User: The target is an RNase H type-1 domain-containing protein from Phenylobacterium.

Target sequence: MSKTTRIWTQSSYHPAFKCGGWAYVRDDASGVSGQAGGDRYTTPVRMALTGLITALKEAPKGAVAIHTDNAEVVRVGAMLAKGLQPQGDEAPEDDLDLWAQLAAALPGRPATFARSGPDPKTPNAFAGAWADLARDKANAKGVFSSAIPKPNLAKVAGL

Starting nanobody: QVQLQESGGGLVQAGGSLRLSCAASGRTFDLYRMGWFRQAPGKEREFVAAISLKSGRTNYADSVKGRFTISRDNAKNTVYLQMNSLKPEDTAVYYCAAGDRGPPFWSYNYWGQGTQVTVSS

This is the structural model for those sequences.
């Protein structure tokens, strides 16, 4: 038997400093895990894609349900999961390197994309808070990633 | 259906500058994006810079940010790569590339023959 892997990923961006953060919570057969990271001289879409790609890289094989508040990631990701491509003016113009990496991470598994809402009692809200912290850390430190500590993950609501 | 012609390569001392040009001809109406890639001996081809032909947005590899500038002549299907503060590590064959939004949407479908840039120390 295999359990559907659930991923909640969020990003955060400071337009004045052009720094950003990302975080995810992943619930799979091995339990709950998560990471956060950030970068300078970045964009909101780059942070959203980086977080999602990172969460997918070590996810177990099998179905995945992805939650994020980034509408473009939901729209384009859902198409890529079905082997489809956005056409014409609907195709992303930037961050093509990361879109290619997302597309490479999806084959061989059923994947669903849902846009997360503002409910504070969700893994989405937890990931958002960690993305904010990571954004501020990246402003000082530059590019990084690190595991979210297990004691913090034990407090995630809405699993 | 699209031909890309690079020019402007050559030999330059470290710290110097070069300007590469790429002219697109043929069925250019459908082109969406143009950019520059480079390949040093024994290494994989790597992205350098790109410009959207609709929005004018630019994108750069981290290794060239602040030193290289991609631009476009709006009246022609020609893009330029201004390369300043050149380093020996920038030595490579530079390729112009263009894409027409074919699947996948991130692909570059047309490639030039390349122009050599050599930066001596």
């Amino acid at each position: 038997m295999s359990k559907t892997t659930r991923i909640w990923t969020q990003s955060s961006y400071h337009p004045a400093f052009k720094c950003g953060g990302w975080a995810y919570v992943r619930d799979d057969a091995s339990g709950v895990s998560g990471q956060a990271g950030g970068d300078r001289y970045t964009t909101p879409v780059r942070m959203a894609l980086t977080g999602l790609i990172t969460a997918l890289k070590e996810a177990p094989k099998g179905a995945v349900a992805i939650h994020t508040d980034n509408a473009e990631v939901v729209r384009v990701g859902a198409m890529l999961a079905k082997g489809l491509q956005p056409q014409g003016d609907e195709a992303p113009e930037d961050d093509l390197d990361l879109w290619a990496q997302l597309a490479a991470a999806l084959p061989g598994r059923p994947a669903t994309f849902a846009r997360s809402g503002p409910d504070p009692k969700t893994p989405n809200a937890f990931a958002g808070a960690w993305a904010d912290l990571a954004r501020d850390k990246a402003n000082a430190k530059g590019v990084f990633s690190s595991a979210i500590p297990k004691p913090n993950l034990a407090k995630v609501a809405g699993l | 259906q699209v031909q890309l012609q690079e020019s402007g390569g050559g030999l330059v001392q470290a710290g110097g500058s070069l300007r590469l040009s790429c002219a697109a001809s043929g069925r250019t109406f459908d082109l969406y994006r143009m950019g520059w890639f480079r390949q040093a001996p024994g290494k994989e081809r790597e992205f350098v810079a790109a410009i959207s032909l609709k929005s004018g947005r630019t994108n750069y590899a981290d290794s060239v940010k602040g030193r290289f500038t991609i631009s476009r002549d709006n009246a022609k299907n020609t893009v330029y790569l201004q390369m300043n503060s050149l380093k020996p590590e920038d030595t490579a064959v530079y390729y112009c590339a263009a894409g027409d939004r074919g699947p996948p949407f991130w692909s570059y479908n047309y490639w030039g023959q390349g122009t050599q840039v050599t930066v001596s120390s």

Advisor: All structures and binding effects here are computed by a model, not measured.

User: Numbering each chain sequentially, what does p.Pro103Val + p.Trp106Leu do in the nanobody's CDR3?

Advisor: It is predicted to strengthen binding greatly, and this mutant becomes the parent. Leu106 gives up tryptophan's contacts with target Leu80, Leu96 and Ala103, keeps Trp99 and Ala100, and hydrogen-bonds through its backbone to Gln85. Val103 only grazes target Gln87. Binder Phe105 gains a backbone hydrogen bond with target Pro86, although binder Arg33 loses its salt bridge to Asp94. Together, the mutations may seat the loop better.

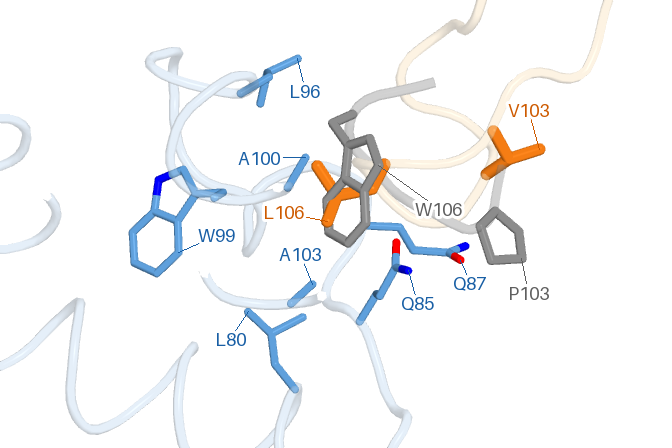
Mutations p.Trp106Leu + p.Pro103Val near target Gln85, Gln87 and Trp99, with old side chains gray, new ones orange and target residues blue. In every panel, a dashed line is a polar contact in that particular model; the description keeps to bonds found in a majority of the models.

User: What about p.Arg57Lys + p.Pro104Gly + p.Ser107Gln?

Advisor: Predicted affinity rises, so all three carry forward. In CDR2, Arg57 pairs with target Asp95 but lies against the positive Arg46; Lys57 instead meets Glu93 and forms a salt bridge with Asp94. Gly104 largely lets go of target Gln85, while Gln107 settles against it. Binder Ser52, Asn59 and Gly102 gain hydrogen bonds, so the benefit may be distributed.

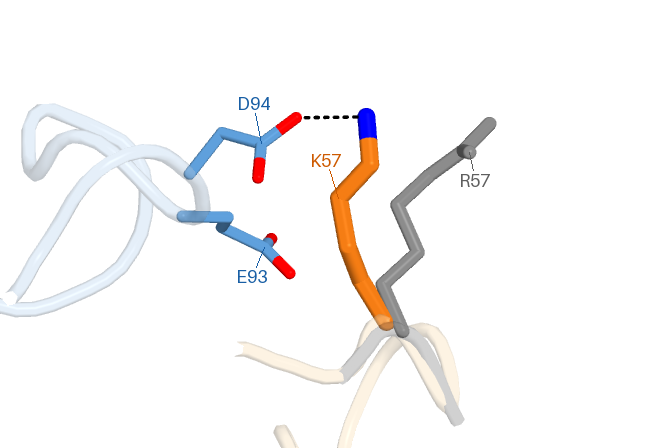
Mutation p.Arg57Lys beside target Glu93 and Asp94, with the old binder overlaid on the new pose.

User: And p.Ser52Leu + p.Gly99Ala + p.Asp100Ser?

Advisor: Computed binding goes up, making this the parent. In CDR2, Leu52 rests against target Glu93, replacing serine's hydrogen bond. CDR3 positions 99 and 100 have no lasting target contact before or after, and binder Tyr32 and Lys54 lose interactions. The contacts don't explain the gain.

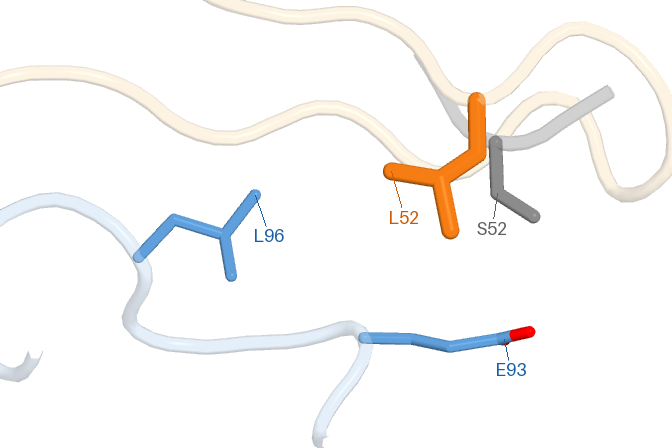
Mutation p.Ser52Leu with target Glu93 and Leu96.

User: How does p.Gly102Asp + p.Gln107Glu fare?

Advisor: Predicted affinity is about unchanged, and the parent stays. Asp102 keeps the backbone bond to target Gln87, and Glu107 still lies against Gln85. A new salt bridge from binder Arg101 to target Asp89 brings no evident net benefit.

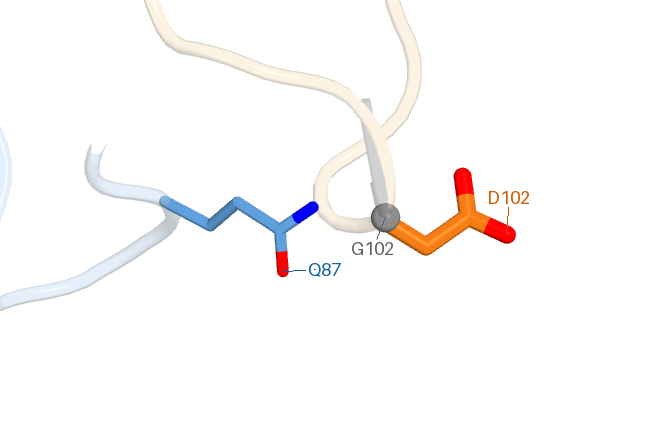
Mutation p.Gly102Asp beside target Gln87.

User: What happens with p.Asn59Arg + p.Phe105Trp?

Advisor: The predicted loss is large. In the parent, Asn59 in CDR2 hydrogen-bonds to the target backbone at Glu93, Asp95 and Leu96, while Phe105 nestles among target Val76, Pro86, Ala91, Pro92, Leu96 and Trp99. Larger residues may not fit, but the mutant cannot be placed reliably, leaving its contacts unknown.

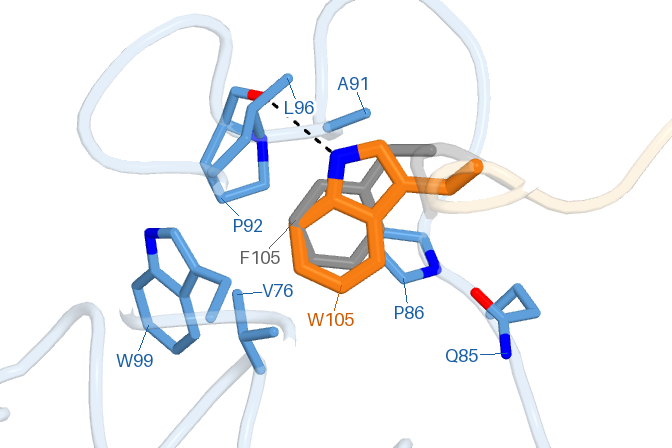
Mutation p.Phe105Trp among target Val76, Pro86, Leu96 and Trp99.

User: And p.Asn59Gln + p.Phe105Trp + p.Gln107Asn?

Advisor: Computed binding drops sharply, with no dependable pose. The same two sites change, along with Gln107's contact with target Gln85. Tryptophan is a shared suspect, but neither mutant isolates it.

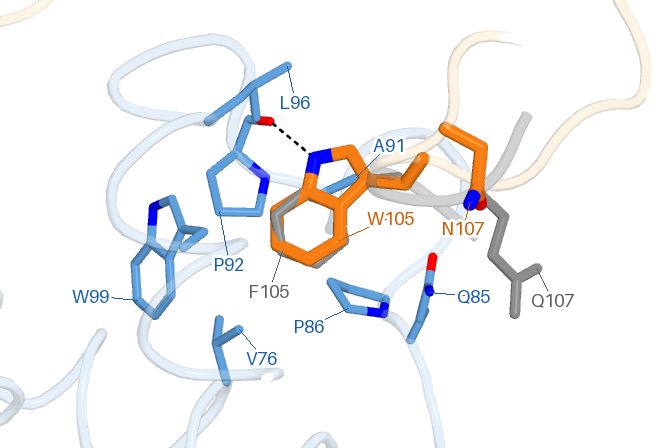
Mutations p.Phe105Trp + p.Gln107Asn near target Gln85, Pro86 and Trp99.

User: What does p.Ser55Lys + p.Gly104Leu + p.Leu106Asp do?

Advisor: This mutant is far less likely to bind, by the model, and its placement is uncertain. The parent's Ser55 and Gly104 only brush the target, whereas Leu106 covers target Leu96, Trp99 and Ala100. Putting a charge on that hydrophobic patch is a plausible cost.

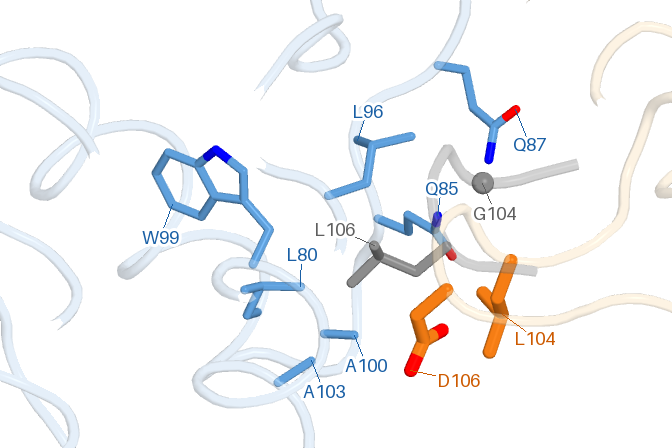
Mutations p.Leu106Asp + p.Gly104Leu near target Gln85, Leu96 and Trp99.

User: How about p.Ser55Pro + p.Asn59Glu + p.Leu106Ile?

Advisor: Predicted affinity falls steeply, and no trustworthy pose emerges. Glu59 would bring negative charge toward target Asp94 and Asp95, proline could distort CDR2, and isoleucine's branching might not suit leucine's site. Any of these could contribute.

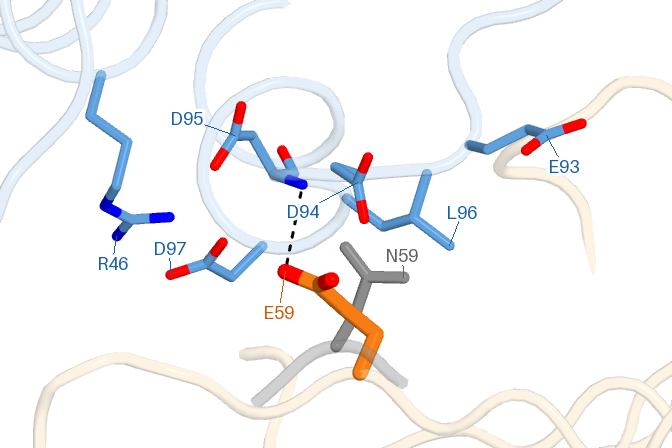
Mutation p.Asn59Glu with target Arg46 and the stretch from Glu93 to Asp97.

User: What comes of p.Arg33Lys + p.Asn59Asp?

Advisor: It is predicted to weaken binding greatly. Asp59 keeps hydrogen bonds to the target backbone at Asp95 and Leu96, but loses the one to Glu93 and sits near the negative Asp94, Asp95 and Asp97. Repulsion seems the likelier cause, since Lys33 in CDR1 gives up only a faint touch on target Leu96.

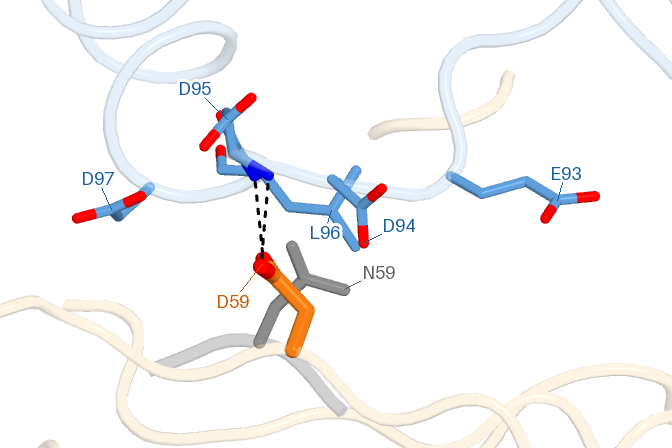
Mutation p.Asn59Asp near target Asp94, Asp95 and Asp97.

User: And p.Lys57Arg + p.Gln107Ser?

Advisor: Computed binding holds roughly level, so the parent is retained. Arg57 keeps the salt bridge to target Asp94, though not to Glu93. Ser107 replaces glutamine's packing against target Gln85 with a hydrogen bond.

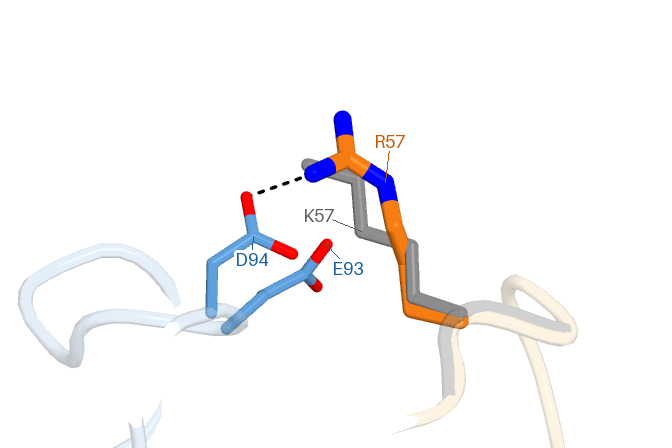
Mutation p.Lys57Arg beside target Glu93 and Asp94.

User: What about p.Ser55Gly + p.Lys57Ala?

Advisor: The pair gives a large predicted loss. Ala57 loses the salt bridges to target Glu93 and Asp94, and binder Asn59 loses its bond to the Asp95 backbone. Ser55 has little contact to give up, so the missing charge probably matters more, though glycine could also loosen the loop.

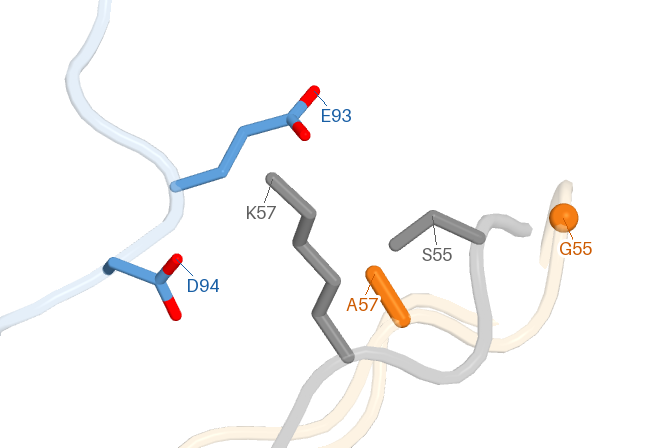
Mutations p.Lys57Ala + p.Ser55Gly near target Glu93 and Asp94.

User: How does p.Gly102Tyr + p.Phe105Ile + p.Leu106Tyr do?

Advisor: Binding is much less likely, by the model, which finds no convincing arrangement. Phe105 and Leu106 both meet target Leu96 and Trp99 in the parent, so reshaping them may spoil that fit. Tyr102 might also disturb the backbone bond to target Gln87.

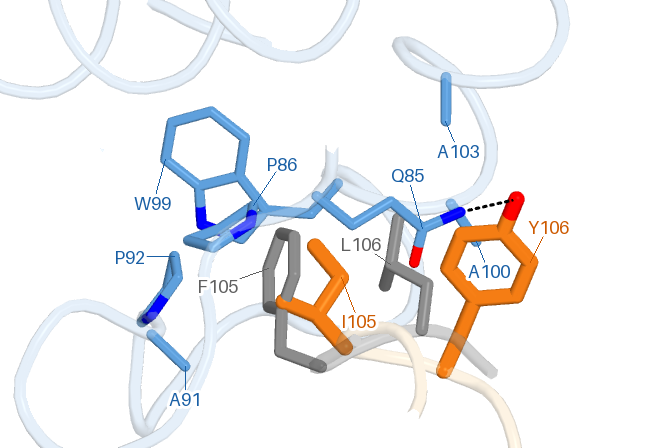
Mutations p.Phe105Ile + p.Leu106Tyr near target Pro86, Trp99 and Ala100.

User: And p.Gly102Asn + p.Leu106Gly + p.Tyr108Phe?

Advisor: Computed binding goes far down, leaving the pose unresolved. Binder Tyr108 has no stable target contact, and position 102 accepts aspartate in an earlier mutant. That suggests the main cost is removing the leucine side chain from target Trp99 and its neighbors.

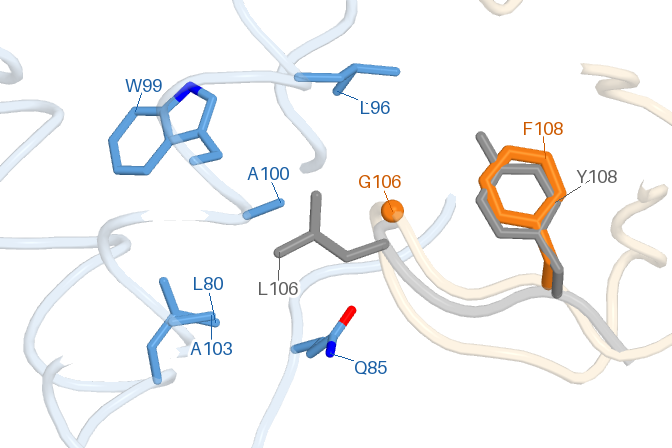
Mutations p.Leu106Gly + p.Tyr108Phe overlaid on the parent's pose, with target Leu96, Trp99 and Ala100.

User: What does p.Lys57Arg + p.Val103Tyr do?

Advisor: Predicted affinity barely moves, and the parent stays. Arg57 preserves the salt bridges to target Glu93 and Asp94, suggesting either positive residue serves. Tyr103, like valine, only skims target Gln87.

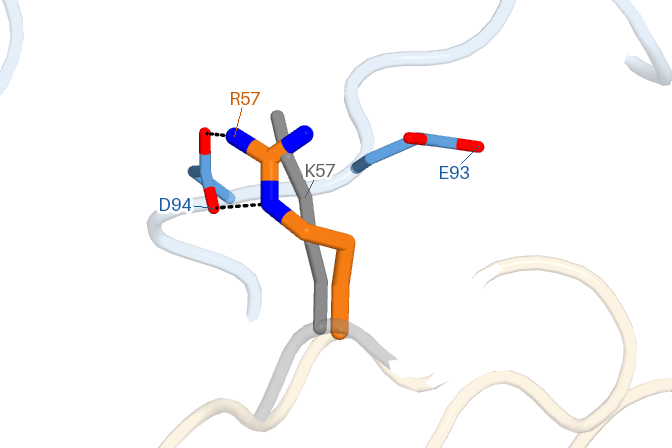
Mutation p.Lys57Arg with target Glu93 and Asp94.

User: How about p.Val103Phe + p.Gly104Phe + p.Phe105His?

Advisor: A large loss is predicted, and the pose moves. The more polar His105 leaves phenylalanine's pocket and hardly reaches target Gln101. Phe104 now leans on target Ala100, Phe103 has no persistent contact, and binder Asn59 loses its bonds to target Glu93 and Asp95. Loss of the hydrophobic anchor, added bulk or both may displace the binder.

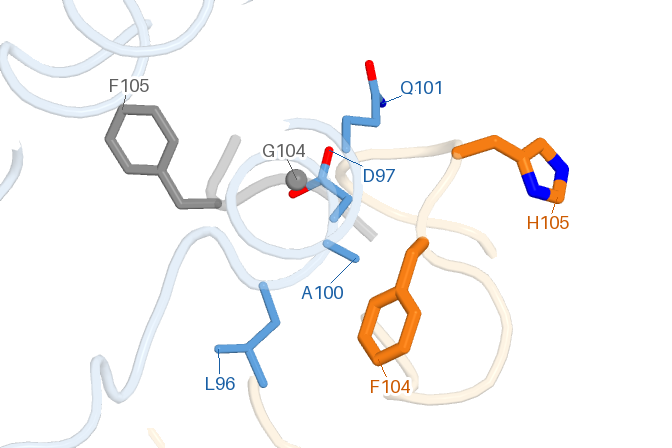
Mutations p.Phe105His + p.Gly104Phe near target Ala100 and Gln101, with the old binder overlaid on the new pose.

User: What happens with p.Ser55Thr + p.Leu106Phe?

Advisor: Predicted affinity falls sharply. Thr55 loses only a glancing contact with target Glu93. Phe106 reaches target Leu80 and Ala103, like the starting tryptophan, but the backbone bonds from binder positions 102, 105 and 106 to target Gln87, Pro86 and Gln85, respectively, disappear. An aromatic ring here may add contact at the expense of seating the loop.

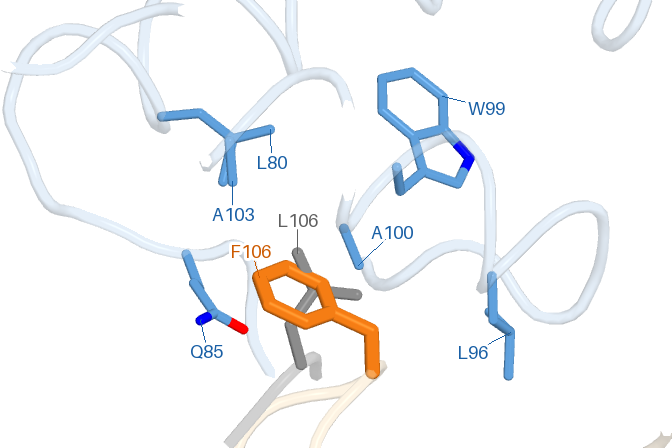
Mutation p.Leu106Phe among target Leu80, Gln85, Trp99 and Ala103.

User: Which design comes out best, and what does this target want?

Advisor: The predictions favor the third mutant, which carries p.Ser52Leu + p.Arg57Lys + p.Gly99Ala + p.Asp100Ser + p.Pro103Val + p.Pro104Gly + p.Trp106Leu + p.Ser107Gln. It has a confidently modelled interface and a large predicted gain over the start.

Its sequence: QVQLQESGGGLVQAGGSLRLSCAASGRTFDLYRMGWFRQAPGKEREFVAAILLKSGKTNYADSVKGRFTISRDNAKNTVYLQMNSLKPEDTAVYYCAAASRGVGFLQYNYWGQGTQVTVSS

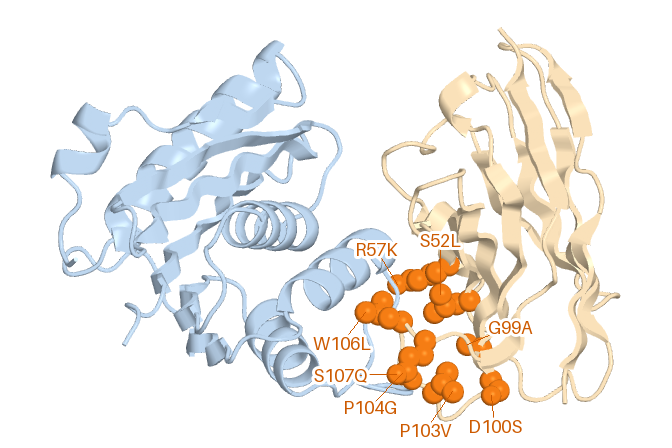
The final complex, with the target pale blue, the binder pale orange and side chains differing from the start as orange spheres.

In CDR3, the predictions favor Phe105 in the target's hydrophobic pocket and a medium-sized aliphatic Leu106 against target Trp99, with the loop's backbone bonded along target Gln85 to Gln87. In CDR2, they favor neutral Asn59 bonding to the backbone of the target's acidic loop, and lysine or arginine at 57 facing Glu93 and Asp94. Binder positions 103 and 107 appear more tolerant.

They argue against acidic or longer residues at 59, losing the charge at 57, replacing Phe105, and aromatic residues, aspartate or glycine at 106. Because every mutant combines mutations, these preferences remain inferences.